Student: Which surface does this nanobody cover on its target, a bacterial integron gene cassette protein?

The target sequence is: MSEYKFTQYFENDVLLKRPYLKKEWCIRVIQNPLKCEPQENNRFRFWGIIPEFDNKILRVITLENKTTIHNAFPDRRFKL

The starting nanobody is: QVQLQESGGGLVQAGGSLRLSCAASGNIDSIVVMGWYRQAPGKERELVASIFRSGTTYYADSVKGRFTISRDNAKNTVYLQMNSLKPEDTAVYYCAAIALVPPGPGGPELEVTDYWGQGTQVTVSS

Here is the predicted structure of the unmutated complex.
Amino acid sequence: MSEYKFTQYFENDVLLKRPYLKKEWCIRVIQNPLKCEPQENNRFRFWGIIPEFDNKILRVITLENKTTIHNAFPDRRFKL
Amino acid sequence: QVQLQESGGGLVQAGGSLRLSCAASGNIDSIVVMGWYRQAPGKERELVASIFRSGTTYYADSVKGRFTISRDNAKNTVYLQMNSLKPEDTAVYYCAAIALVPPGPGGPELEVTDYWGQGTQVTVSS
Repeated sequence: MSEYKFTQYFENDVLLKRPYLKKEWCIRVIQNPLKCEPQENNRFRFWGIIPEFDNKILRVITLENKTTIHNAFPDRRFKL
Repeated sequence: QVQLQESGGGLVQAGGSLRLSCAASGNIDSIVVMGWYRQAPGKERELVASIFRSGTTYYADSVKGRFTISRDNAKNTVYLQMNSLKPEDTAVYYCAAIALVPPGPGGPELEVTDYWGQGTQVTVSS
């Protein structure tokens, strides 16, 4: 079973900027993605719904392994 | 378009059990999350439980260990098993489906759209 990790940037910048985020939300998005695609710098981006956060779409960005979370934010402009 | 048909509400004594059902019809392939919400008199509607297409579940803290959400894919029906009911569980319970649908003709884009059932009353007497 893969174990999820969070980068120092996530811990020290993302969570400080967005204190409402839950680490469990990020993991849930990776496990239940609406969409997953590669992006620059050998990273992946995932989108998923957070039911307890008013059904908002959260974008989660991981390192290459898809299990180390680097960034996350609500994405009001998500389109498939 | 998605239609939701709820059933199973009623009056029950504290400590009892009820099972709510929500049958989905129409464009069911567009549904990505289904769930149950409740609204007690004078309170805001709150999420009770959700089930993702993958089978992953979420529960509000107030119902963990007492309520179980499940799905029968053959019947396109989601259930909420409510055990050890308390008077504070009294509310109108709503089934909801969250879907990805096109916003209008000609667009390839999909939007998150929610659909709601009519609501079913659950009353728990002491």

Tutor: It covers a patch running from the target's helical R28, through loop residues N32, P51 and E52 and strand residues L34, N55 and I57, to K79 and L80 at the chain's end. The binder's CDR2 faces the R28 to P51 side, and its CDR3 reaches the tail. Numbering is sequential along each chain, without an antibody scheme. Binding has not been measured, so every structure and outcome here is a computed prediction.

Student: In which direction does V33M+S54T+Y58R in the binder push predicted binding?

Tutor: Sharply downward. Originally V33 grazes target P51, S54 hydrogen-bonds to target N32, and Y58 lies against target E52. The variant has no reliable placement, and no single substitution can be blamed. The starting design remains the parent, the best so far.

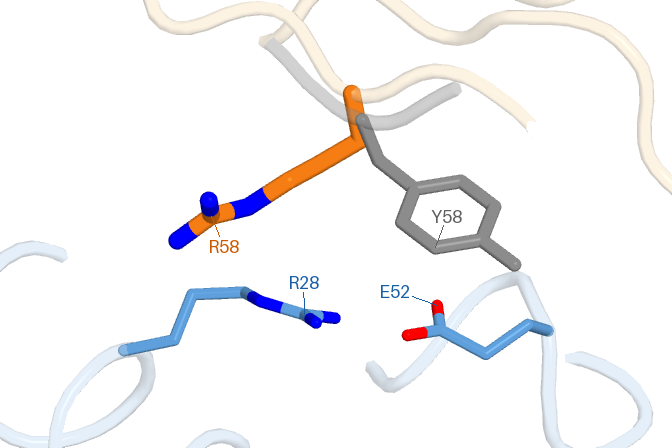
Y58R near target R28 and E52, with the old side chain gray, the new one orange and target residues blue. Here and below, any dashes link polar atoms that lie close in one sampled model; the discussion ignores those that don't recur across predictions.

Student: Does L100F make this a better binder in the prediction?

Tutor: No, a worse one. L100 in CDR3 rests on target L34. With phenylalanine the complex has no dependable pose, so contacts cannot tell us why.

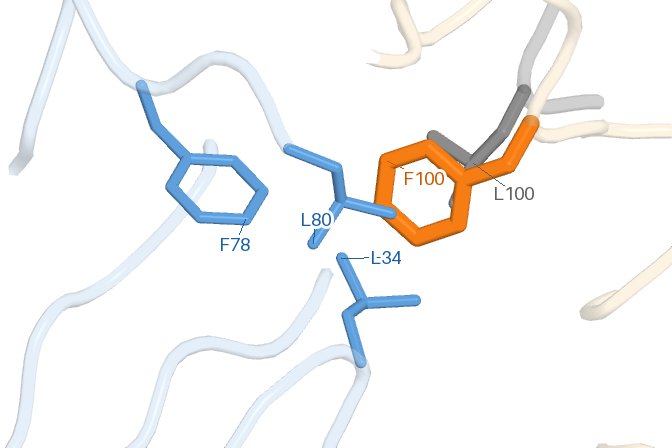
L100F with target L34, F78 and L80.

Student: Up, down or flat: how does I98N affect modelled binding?

Tutor: Flat. This CDR3 position trades isoleucine's contact with target N55 for asparagine's with target I49. It seems to tolerate a polar side chain, but the parent stays.

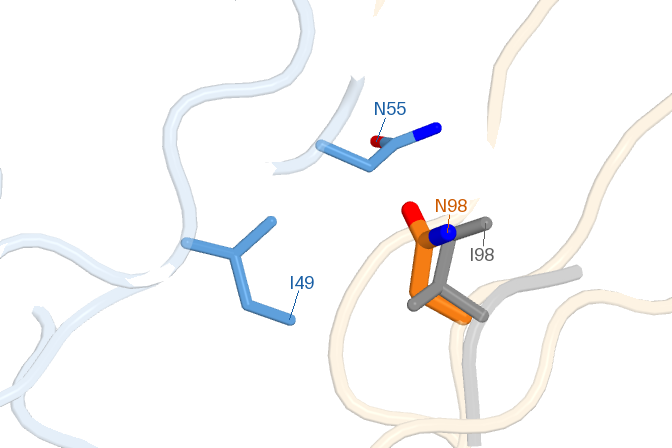
I98N with target I49 and N55.

Student: How would predicted binding shift if the binder took on V112L?

Tutor: It would probably strengthen. V112 in CDR3 touches target I57, while the longer leucine reaches both I49 and I57. Binder L100 also gains contact with target L80. Fuller coverage of these hydrophobic side chains is the likely benefit, and this variant becomes the parent.

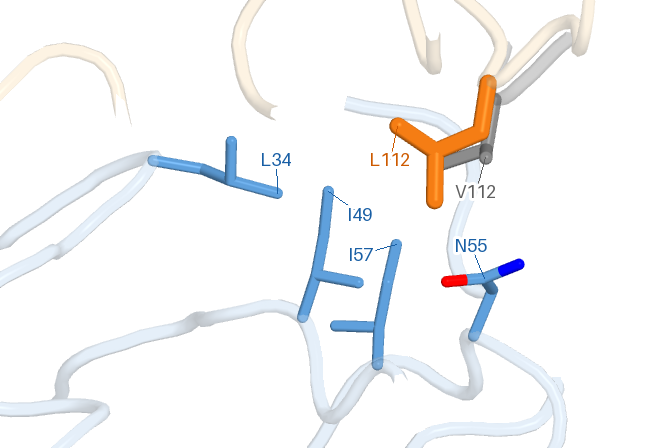
V112L with target L34, I49, N55 and I57.

Student: Is the S54T variant expected to outperform that parent?

Tutor: Yes, it outperforms. Threonine keeps this CDR2 position's hydrogen bond to target N32 and also nestles against that residue. Its extra methyl group plausibly tightens the fit while sparing the hydroxyl. S54T is carried forward.

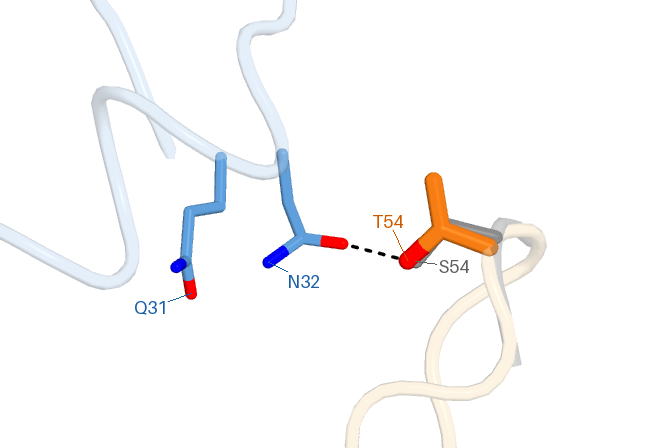
S54T with target Q31 and N32.

Student: Is the modelled interaction likely to be reinforced by L100F in this parent?

Tutor: No, likely undermined. Leucine touches target L34 and L80, and phenylalanine adds F78 to these. That looks attractive for an aromatic ring, so the contacts leave the decline unexplained. Leucine stays.

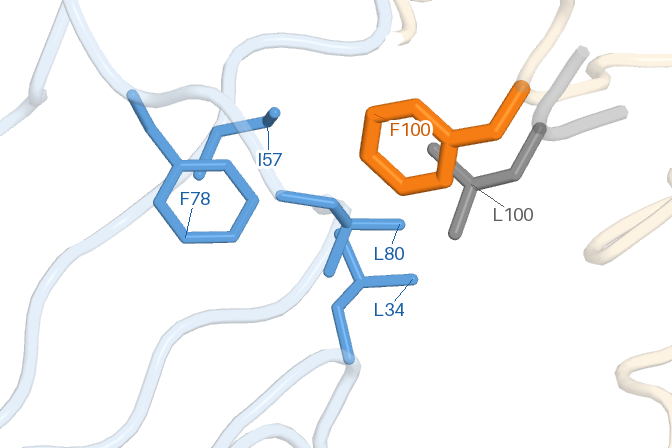
L100F with target L34, I57, F78 and L80.

Student: Which way does L110F push predicted binding?

Tutor: Nowhere; it stays put. L110 in CDR3 leans on target L80, whereas phenylalanine meets target L34, K35, W47 and F78. Meanwhile binder E109 loses its contact and salt bridge with target K79. Gains and losses may cancel, and the parent is unchanged.

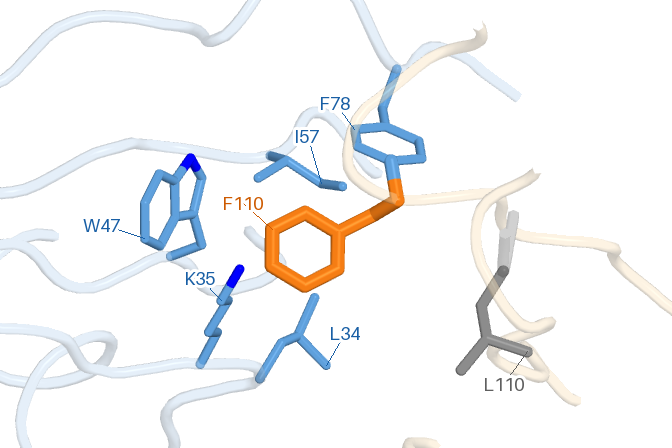
L110F with target L34, K35, W47, I57 and F78, the old binder overlaid on the new pose.

Student: Does L110D make a better binder, as modelled?

Tutor: No, a much worse one. Aspartate still touches target L80, as leucine does. The likely trouble is chemical: a charged group is costly to shield from water against a hydrophobic neighbor.

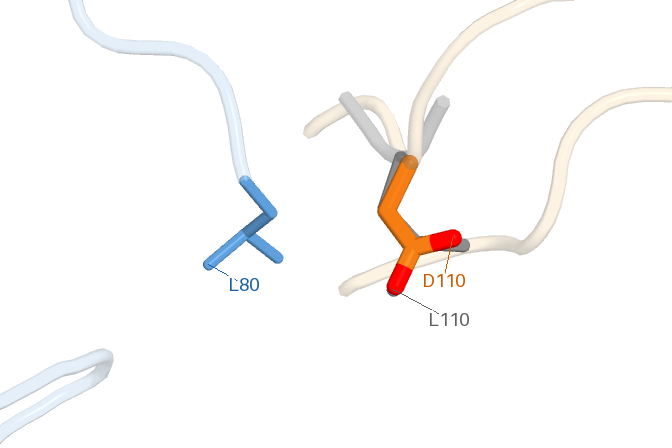
L110D with target L80.

Student: Up, down or flat for predicted binding with Y58R alone?

Tutor: Down, steeply. Tyrosine in CDR2 lies against target E52, and with arginine no trustworthy pose emerges. One might expect arginine to pair with that glutamate, but target R28 is also nearby. Losing the ring or adding positive charge could be responsible.

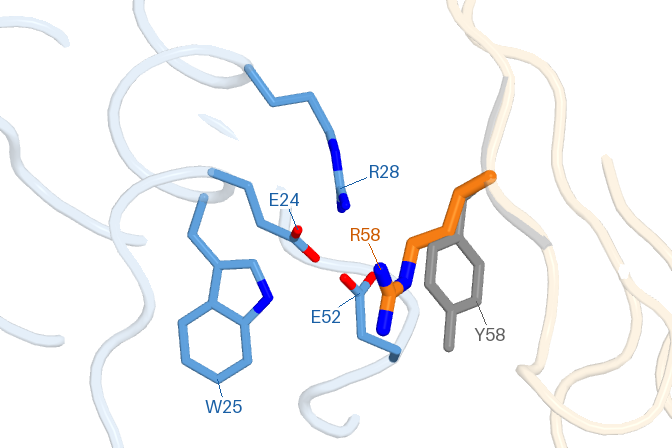
Y58R with target E24, W25, R28 and E52, the variant overlaid on the earlier design's pose.

Student: How would modelled binding shift with D114I?

Tutor: It would probably strengthen. D114 in CDR3 has no steady target contact, isoleucine only brushes target N55, and binder L100's contact with target L80 fades. These contacts hardly explain the gain, though removing a charge at the interface edge may help. This is the new parent.

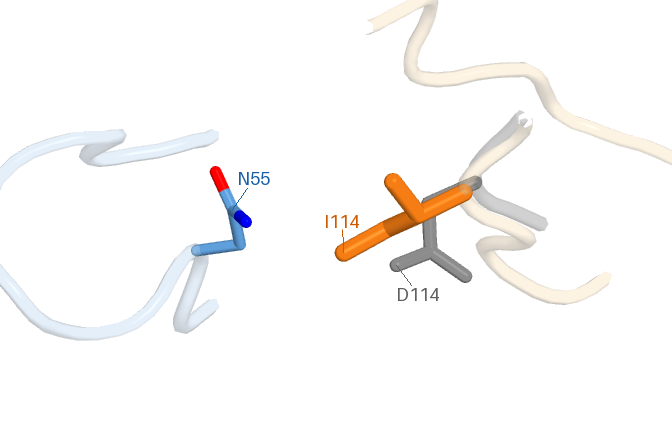
D114I with target N55.

Student: Does the L100F+P103S+E111T variant outperform the parent in predicted binding?

Tutor: Yes, it does, and all three CDR3 substitutions are kept. Where L100 only skims target L34 and L80, F100 settles against L34, I57, F78 and L80. Position 103 has no steady contact before or after. T111 meets target K79, where E111 had no lasting partner, and binder L110 gains a backbone-to-backbone hydrogen bond with target L80.

L100F alone did harm in earlier parents, so its surroundings may matter, but no one substitution can take the credit.

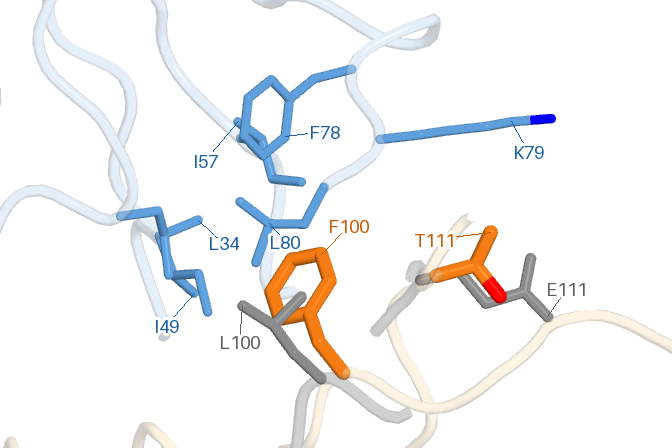
L100F and E111T with target L34, I49, I57, F78, K79 and L80.

Student: Is Y58D likely to reinforce the modelled interaction?

Tutor: No, it likely undermines it severely. Aspartate forms a salt bridge with target R28, but sits close to the like charge of E52, tyrosine's former partner. Binder T111 also loses target K79. Since both charges fare badly at 58, a neutral ring probably suits this spot beside oppositely charged residues.

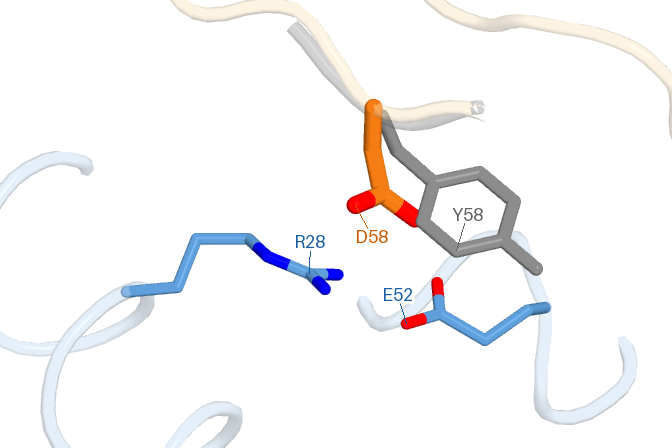
Y58D with target R28 and E52.

Student: In which direction does L110Y push computed binding?

Tutor: Downward. Tyrosine still contacts target L80, but the backbone hydrogen bond disappears, as do the contacts of binder I98 with target N55 and binder T111 with target K79. Phenylalanine was tolerated in an earlier parent, so size alone may not explain it. The hydroxyl or the altered loop could matter.

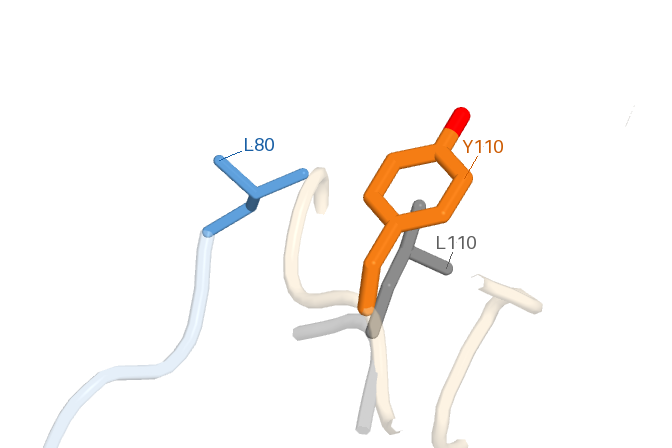
L110Y with target L80.

Student: Does L112F make a better predicted binder?

Tutor: No, a worse one. Leucine covers target I49 and I57, while phenylalanine meets N55 instead. Binder L110's backbone bond to target L80 and T111's contact with target K79 both go. The rigid ring may displace this stretch of CDR3.

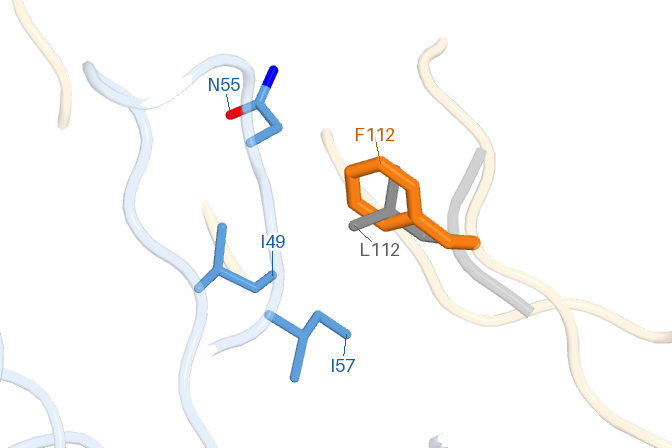
L112F with target I49, N55 and I57.

Student: Up, down or flat: what does T54N do to modelled binding?

Tutor: Down, by a lot. Asparagine still hydrogen-bonds to target N32 but lacks threonine's snug contact. Serine lacked it too and also trailed threonine, which suggests that shape matters here alongside the bond.

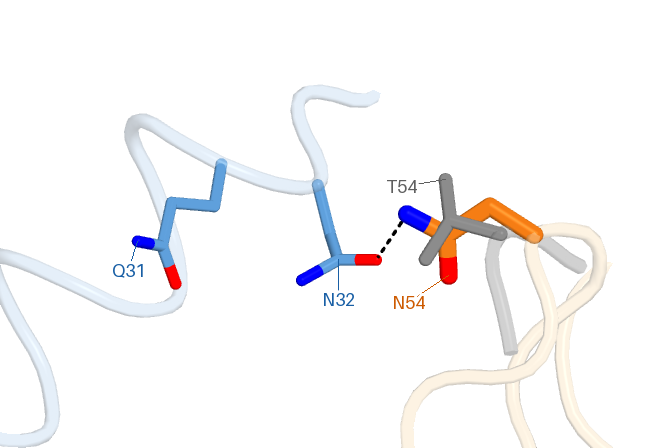
T54N with target Q31 and N32.

Student: How would predicted binding shift if the binder took on F52D?

Tutor: It would likely weaken greatly. F52 in CDR2 spans target R28, N32 and P51, whereas aspartate holds no steady contact, even with the arginine. Binder T56 also loses the hydrogen bond and close contact it has with target N32 in the parent. The broad ring seems to seat this loop.

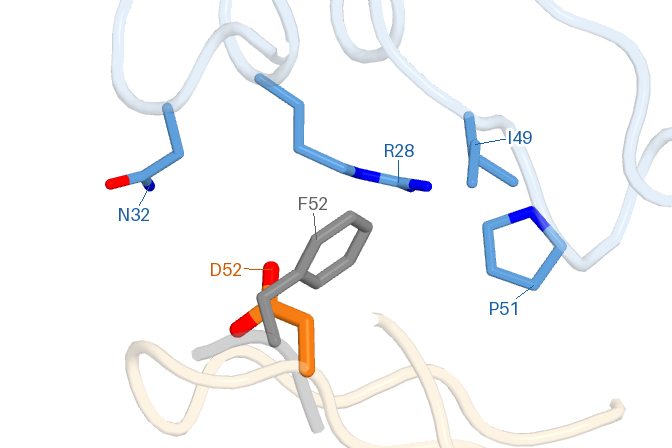
F52D with target R28, N32, I49 and P51.

Student: Is the V32L variant predicted to outperform the parent?

Tutor: No, it underperforms. In CDR1, leucine keeps valine's contact with target L34 and adds I49. However, binder T56 fits less closely against target N32, L110 loses its backbone bond to target L80, and T111 leaves target K79. The added bulk may nudge the other loops out of place.

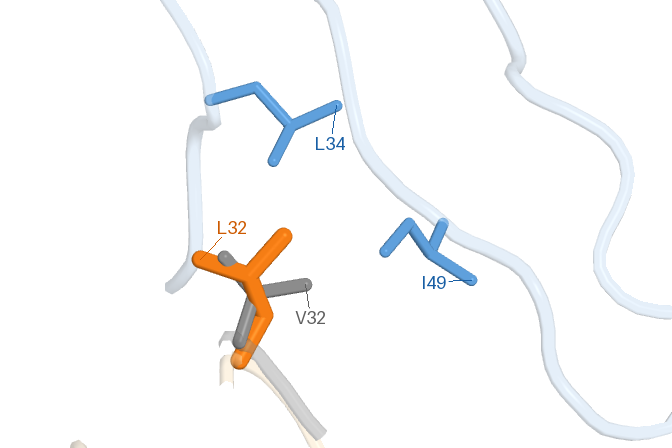
V32L with target L34 and I49.

Student: Is the modelled interaction likely to be reinforced by L112M?

Tutor: No, likely left as is. Methionine moves from leucine's partners, target I49 and I57, to N55, while binder I98 picks up I49. That compensation, with a chain more flexible than phenylalanine, may explain the tolerance. Leucine stays.

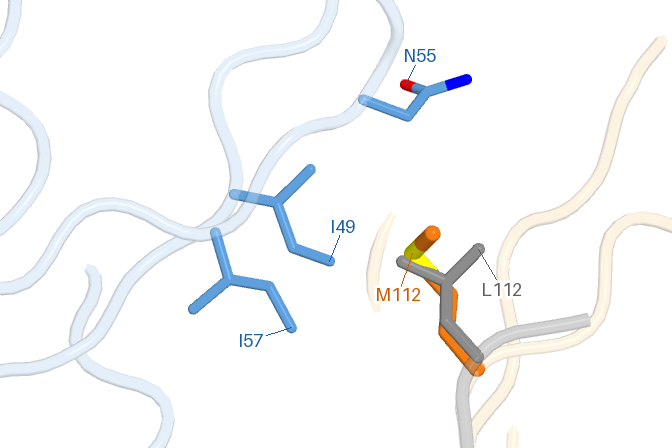
L112M with target I49, N55 and I57.

Student: Which design comes out best overall?

Tutor: The one carrying S54T+L100F+P103S+E111T+V112L+D114I. It is predicted to bind far better than the starting nanobody, with a confidently modelled interface.

Its sequence is: QVQLQESGGGLVQAGGSLRLSCAASGNIDSIVVMGWYRQAPGKERELVASIFRTGTTYYADSVKGRFTISRDNAKNTVYLQMNSLKPEDTAVYYCAAIAFVPSGPGGPELTLTIYWGQGTQVTVSS

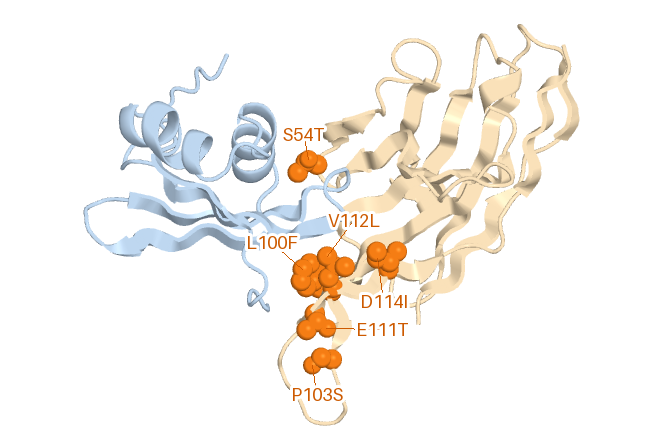
The final complex, with the target pale blue, the binder pale orange and side chains that differ from the start as orange spheres.

Student: So what does this target want from a binder?

Tutor: Around target R28, N32, P51 and E52, the predictions favor aromatic rings at binder 52 and 58, and threonine at 54 for both hydrogen bonding and close fit. Binder T56 also bonds to target N32. The framework contributes Y37 at target N55 and L47 at target P51 and E52, though these go untested.

On target L34, I49, I57, F78 and L80, they favor hydrophobic side chains of the right size: valine at binder 32, leucine at 110, and leucine or methionine at 112. Phenylalanine at 100 is favored only in the design that also has S103, T111 and I114. Isoleucine is preferred to aspartate at 114. Binder E109 and T111 engage target K79, and the backbone of L110 bonds to target L80.

The predictions argue against aspartate at binder 52, 58 or 110, arginine at 58, asparagine at 54, tyrosine at 110, and extra bulk from leucine at 32 or phenylalanine at 112. A new contact or salt bridge is no guarantee of better predicted binding, especially when other contacts are lost with it.